Side-chain replacements in a minibinder against L-fuculose phosphate aldolase

The target is a bacterial L-fuculose phosphate aldolase, with the sequence: MPVDLAPREDLIALGRLAGRRGFLWGTGGNLSVRRSEAHFLITERGTTLDQLDAQNLVLCPLRGGPGEPPEASSEIQLHRHIYQRRPDVRCIIHLSPLYTTMVSCTDLELPTDLVPETALYLGQIARVPYIQPGTDELGRAVAEALGDDRYVVIMTNHGAVTVGDSSLTAFRRMETLEFLCRMVVMARAAGLTLRGMGPEAVEALRRSVYGAGN

The starting design is a 93-residue minibinder: GLADIEGMLPDQLLDYAVDRMDEHLERQREILADGSDEDFAALDRAIAASAAERRAILARLERESASQYRQLKRLYAIFDEERRAARRRFRRR

Predicted starting complex, target first:
């Protein structure tokens, strides 16, 4: 059976793309892809995500075991809980882009019907309260907030998580979330009131892109 | 086999070893659900037959990538414990 290296290549490319978009600061953030029903691949702790290579990627059992791999991201439990709940998720992105992180420190509401892309890609955005990073409690809370049908969680005073059935989809959600957060923050700063498309326009848009029943 | 791994890079060796473990664990789950003593014995023999391959992969990774060597050692330890736990459960059926 040929060895599939696409998951490793996906993570490396994803980190570089996040860097090009200006979503990275410090050594914060972590990325993962589901490799199989039994394993996922996650970024190493303390890594500069736009400089990943094969040595900075850790292969982890989905069910866990005695002791977490010490080299894996300190937030591995967050990824594991999501993969365990959501068999449809193949990529998880946790980043703290500036405007998303700013919103995570506020009670600002995020209307998703501002432009077609925010309406199509984000769905209902979940929020969780501040929970200490790197804890099992945070992982459980994020997975519960995602439930069965959400894709985006804002973690109070921390950043955000997006998920997807591919690295491309998960990244589109993160980039669209940051775009939305920037719009809301800048509109507030400028004294502007943002008006959305409304539910009828969103439904018509979803029908035209995804067909009936999406 | 040993010929299959000869040209692999370190990350290919790690992923190959994990794929082999996953195949065995999937078969194990099937046997625990609805398998015979002979099925379990056959799985034991298949795993034993791959022991030289396992040793060769570990030896190569020890020389070529400390990071992937540590990862694979941990994954084999988990695999070995899964096998022991399954043997205990199977005996109690």

All structures and binding effects described here are computed predictions, not measurements.

The first mutant carries Q71E, in helix 4 of the binder, where Q71 hydrogen-bonds to the backbone of target L57 and L59 and rests against V58. The replacement is predicted to be severely detrimental to binding, and the mutant cannot be placed reliably on the target. Glutamate keeps the shape of glutamine but trades its hydrogen-bond donor for a negative charge, which probably suits this stretch of backbone poorly. The starting design remains the incumbent, the best design so far.

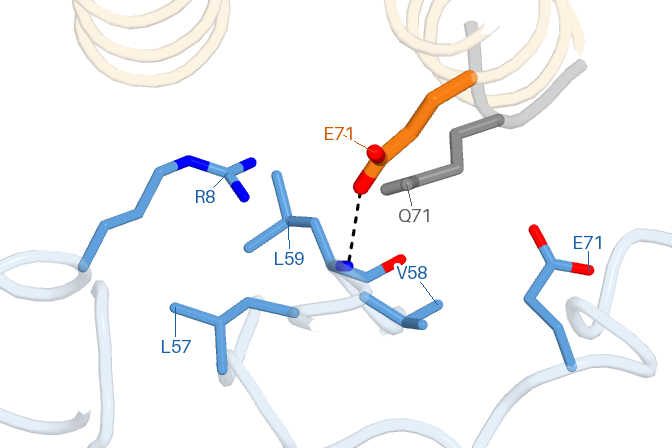
Q71E near target R8, L57, V58, L59 and E71, with the old side chain in gray, the new one in orange and target residues in blue. These views use one predicted model apiece and draw its polar contacts as dashes; the text goes by what most predictions agree on, which may be fewer bonds.

Y16F removes the hydroxyl from a helix 2 tyrosine that lies against target V3. Predicted affinity worsens, and the replacement is dropped. The phenylalanine only grazes V3, although binder I78 gains a contact with target P61. The hydroxyl may help hold the ring against the target's N-terminal loop.

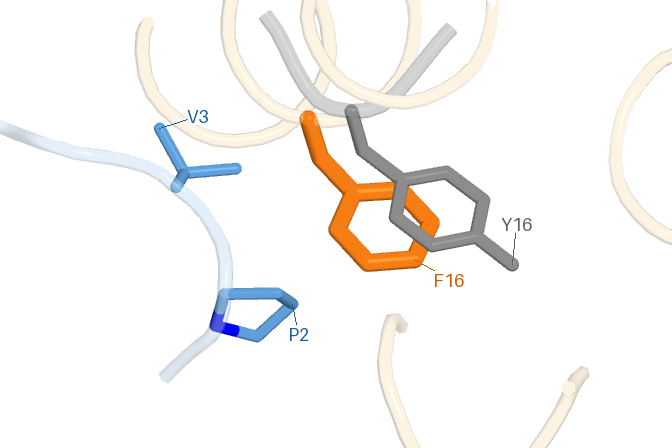
Y16F beside target P2 and V3.

R74H replaces a helix 4 arginine that touches target P69 and forms a salt bridge with target E71. The sequence containing it is predicted to bind more tightly and becomes the incumbent. The histidine nestles among target P61, G65, G67, E68 and P69, hydrogen-bonding to the backbone of P66, G67 and E68. A compact polar ring seems to fit this glycine- and proline-rich loop well enough to outweigh the lost salt bridge.

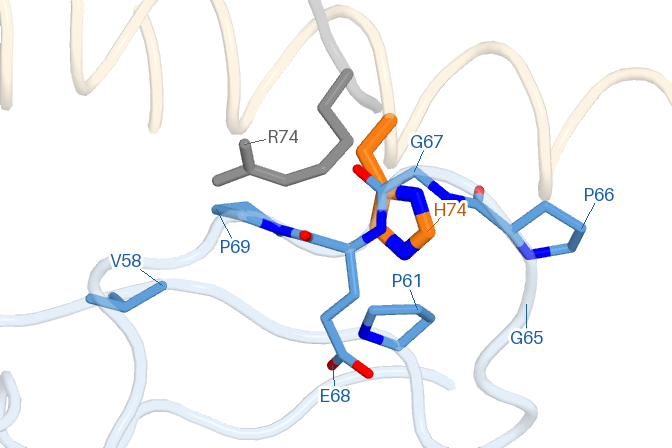
R74H with target V58, P61 and the loop from G65 to P69.

Q28A shortens a helix 2 residue that has no lasting contact with the target. Following this replacement, the target is expected to be bound less well than by the incumbent. Binder R29 gains a salt bridge to target E37, while binder M21 loses touch with target H39. Position 28 still contacts nothing steadily, so any cause is probably indirect.

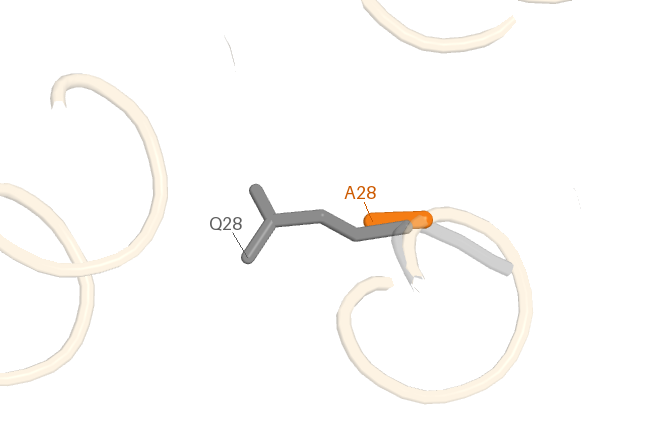
Q28A, with no target residue close enough to be drawn.

D22I alters a helix 2 aspartate that hydrogen-bonds to target S36 and H39. Once it is made, the binder is predicted to grip the target far more loosely than the incumbent does. No dependable bound arrangement emerges. Isoleucine cannot hydrogen-bond through its side chain, and probably leaves these polar strand residues without a partner.

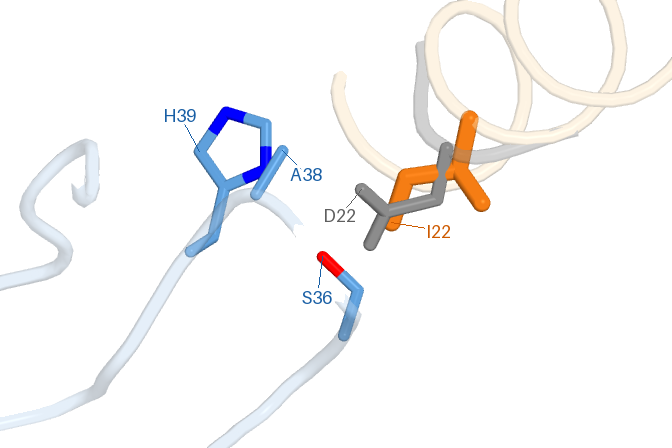
D22I facing target S36, A38 and H39.

D15W, also in helix 2, replaces an aspartate that forms salt bridges with target R8 and R35. Applied to the incumbent, it is predicted to be highly detrimental. The tryptophan spreads over target V3, L5, P7, R8, R35 and L41, and binder D11 takes up a salt bridge to R8, but binder M21, D22 and R29 lose contacts further along the helix. Broad packing apparently cannot substitute for a negative charge between the arginines.

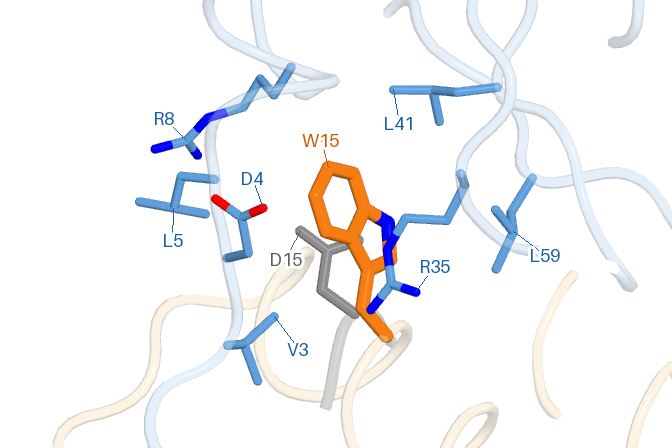
D15W among target V3, L5, R8, R35 and L41.

R70H changes a helix 4 arginine that is paired with target E71. Computed affinity falls, and the incumbent stands. The histidine makes no steady contact, and although binder S67 now hydrogen-bonds to that glutamate, binder H74 loses its hold on target G65 and P66. A short, mostly neutral side chain probably lacks the reach and charge to do the arginine's work.

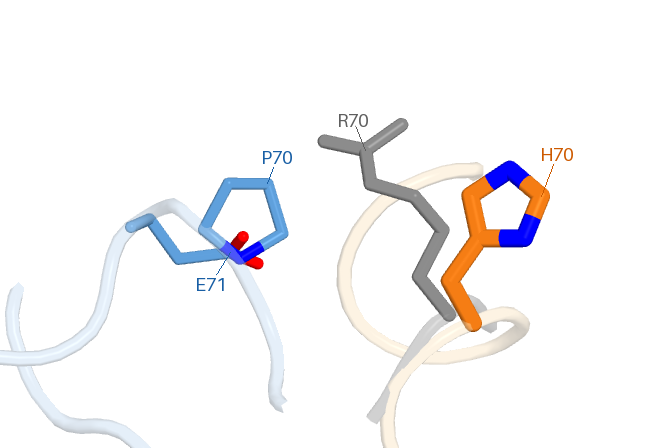
R70H near target P70 and E71.

I78F enlarges a helix 4 side chain that sits against target P61. This mutant is predicted to bind more loosely than the incumbent. The phenylalanine reaches both P61 and R63 of the target, yet binder H74 again loses contact with target G65 and P66, as does binder M21 with target H39. The added bulk may disturb the seating of the histidine one helical turn away.

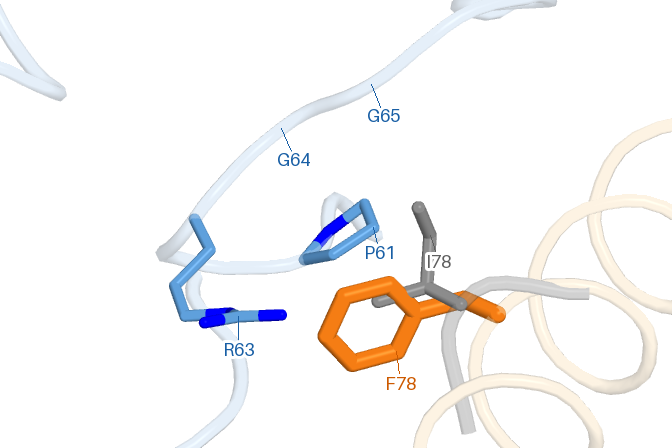
I78F beside target P61, R63, G64 and G65.

L14F replaces a helix 2 leucine that leans on target L59. Following this change, the target is expected to be bound much worse than by the incumbent. The model gives no trustworthy placement of the binder. Both side chains are hydrophobic, so the likely difficulty is shape, with too little room over the strand for a rigid aromatic ring.

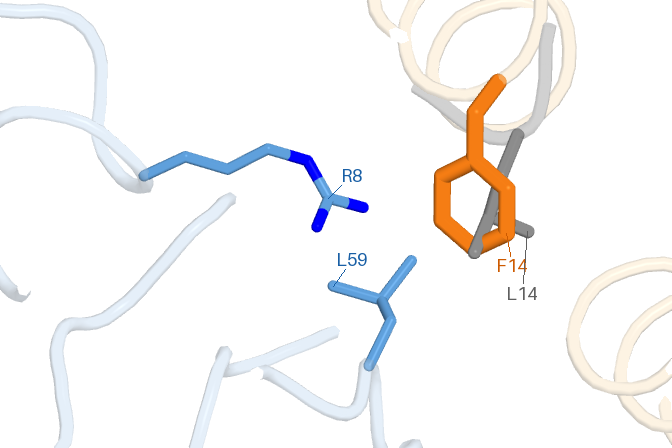
L14F with target R8 and L59.

Q71R changes the helix 4 glutamine, which in the incumbent touches target V58 and P69 and hydrogen-bonds to the backbone of L59. With arginine here, the binder's predicted grip is far looser. As with glutamate, no convincing complex forms. That opposite charges fare alike suggests a site suited to a neutral side chain, and the length of arginine may add crowding.

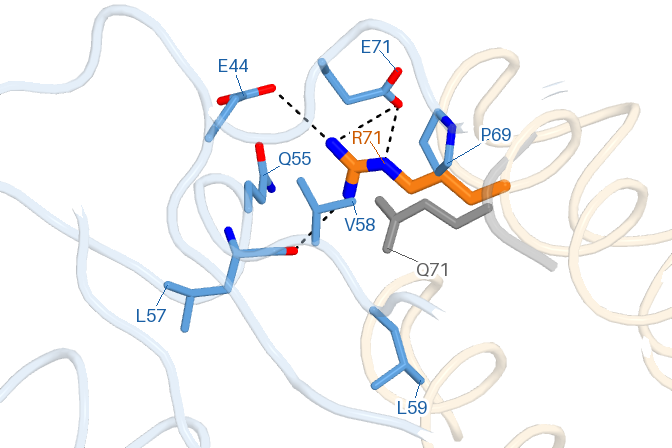
Q71R near target Q55, L57, V58, L59, P69 and E71.

D11W puts a large aromatic residue in place of a helix 2 aspartate that contacts target R8 and A54. The replacement is predicted to be beneficial for binding and joins R74H in the incumbent. The tryptophan touches the same residues, while binder Q68 gains a hydrogen bond to the backbone of target Q55 and binder M21 loses target H39. Unlike binder D15, this aspartate had no steady salt bridge to give up, and the indole probably covers the arginine and alanine more fully.

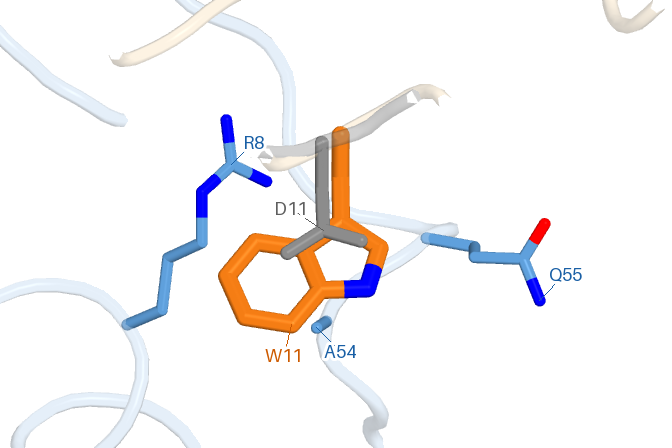
D11W next to target R8, A54 and Q55.

H74Q replaces the histidine that lies against target P61, G67, E68 and P69 and hydrogen-bonds to the G67 backbone. Predicted affinity drops sharply relative to the new incumbent. The glutamine merely brushes the loop, and binder Q68 and L75 lose their contacts with target Q55 and L59, respectively. Since glutamine can also form hydrogen bonds, the flat, compact ring is probably what distinguishes histidine from both it and arginine.

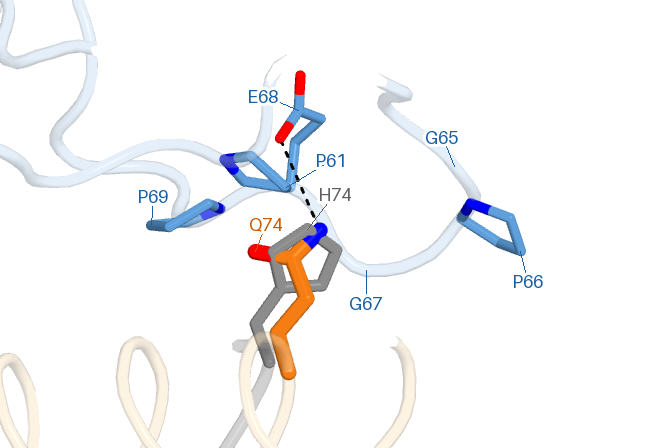
H74Q with target P61 and the loop from G65 to P69.

E23K reverses the charge of a helix 2 residue that only skims target M1. The resulting sequence is predicted to bind with essentially unchanged tightness, and the incumbent is retained. The lysine finds no regular partner, so charge seems to matter little at this peripheral position, despite some shifts in contacts elsewhere.

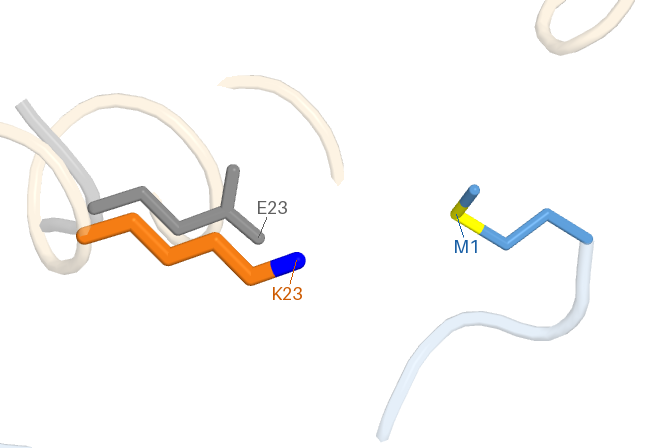
E23K near target M1.

R70K exchanges one basic residue for another at the helix 4 salt bridge to target E71. Following the exchange, the target is expected to be bound less well than by the incumbent. Lysine keeps the salt bridge, so the contacts do not explain the result. Taken with R70H, it may reflect a preference for the broad guanidinium group of arginine.

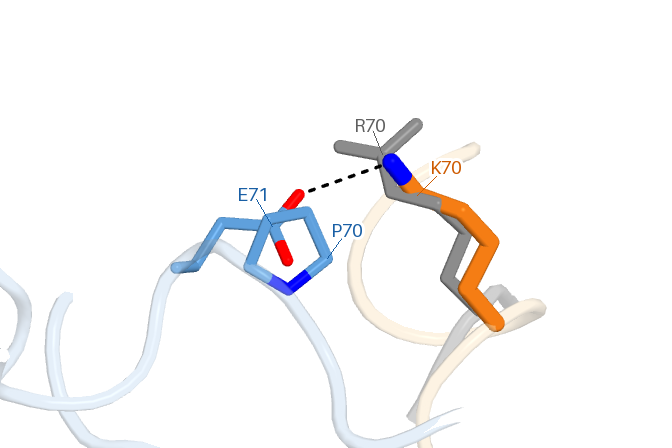
R70K beside target P70 and E71.

Q71N removes one methylene from the glutamine that contacts target V58, P69 and the L59 backbone. Once it is made, the binder is predicted to grip the target more tightly, and this mutant becomes the incumbent. Asparagine keeps the backbone hydrogen bond and now rests against L59 itself, while binder M8 gains contact with target V3. It preserves the neutral amide that glutamate and arginine lack, and its shorter reach may let helix 4 sit more snugly on the strand.

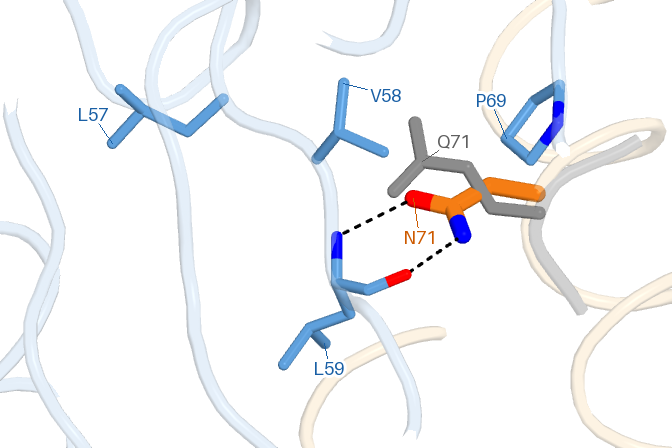
Q71N with target L57, V58, L59 and P69.

L25M alters a helix 2 leucine in marginal contact with target A38 and H39. Applied to the incumbent, it is predicted to be detrimental to binding. Methionine makes no sustained contact, and the losses elsewhere include the hydrogen bond from binder H74 to target P66 and the salt bridge from binder E81 to target R63. The leucine may help position the helices, though the contacts give no direct explanation.

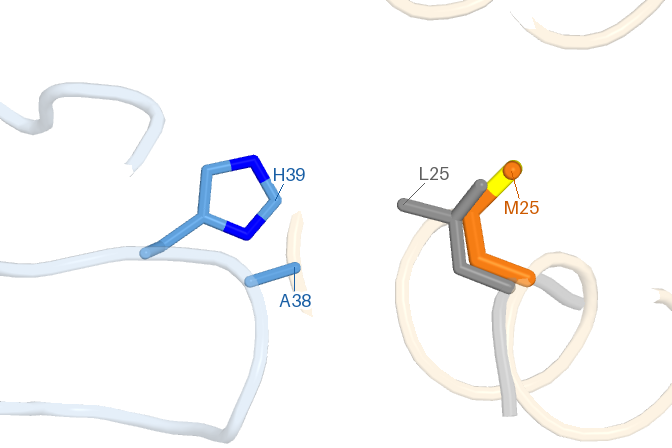
L25M near target A38 and H39.

W11F substitutes a smaller aromatic ring for the helix 2 tryptophan, which now touches target L5, R8 and A54. Modelled affinity worsens, and the tryptophan stays. Phenylalanine retains those partners and adds target Q55, and binder D22 gains a salt bridge to target R35, so the contacts alone do not account for the decline. The larger indole surface may be what favors tryptophan over both phenylalanine and aspartate.

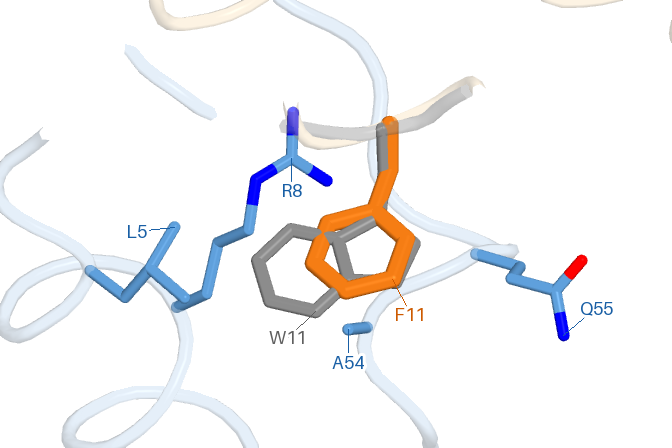
W11F among target L5, R8, A54 and Q55.

The best design overall combines R74H, D11W and Q71N. Its interface is modelled with confidence, and it is predicted to bind far better than the starting design. Its sequence is: GLADIEGMLPWQLLDYAVDRMDEHLERQREILADGSDEDFAALDRAIAASAAERRAILARLERESASQYRNLKHLYAIFDEERRAARRRFRRR

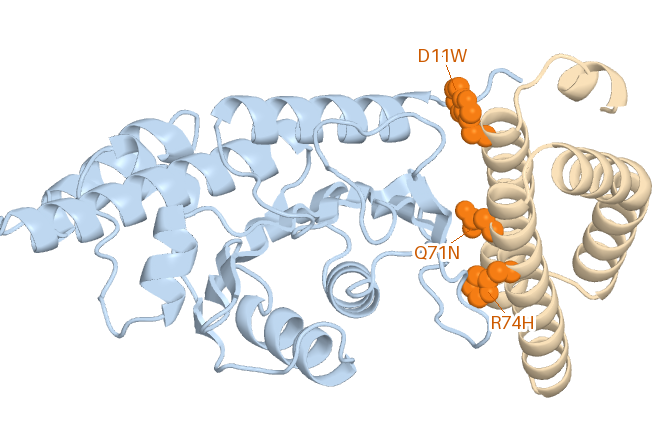
The whole final complex, with the target in pale blue, the binder in pale orange and the side chains that differ from the start as orange spheres.

The predictions favor a binder that engages this target through helices 2 and 4. On helix 2, they favor tryptophan at position 11 against target L5, R8 and A54, leucine at 14 on target L59, and tyrosine over phenylalanine at 16. Aspartate is preferred at 15, between target R8 and R35, and at 22, where it hydrogen-bonds to target S36 and H39. On helix 4, they favor arginine at 70 for target E71, a short neutral amide at 71 for the target L59 backbone, histidine at 74 in the target loop around G67, and isoleucine at 78 against target P61.

The changes most to be avoided, judging by predicted binding, are a charge at binder position 71, hydrophobic residues in place of the aspartates at 15 and 22, an aromatic ring at 14, and glutamine at 74. Added aromatic bulk is favored at 11 but not at 14, 15 or 78, and a wider set of contacts does not by itself mean tighter predicted binding. At the periphery, position 23 tolerates a charge reversal, whereas binder L25 and Q28 are better retained even though they make little or no contact with the target.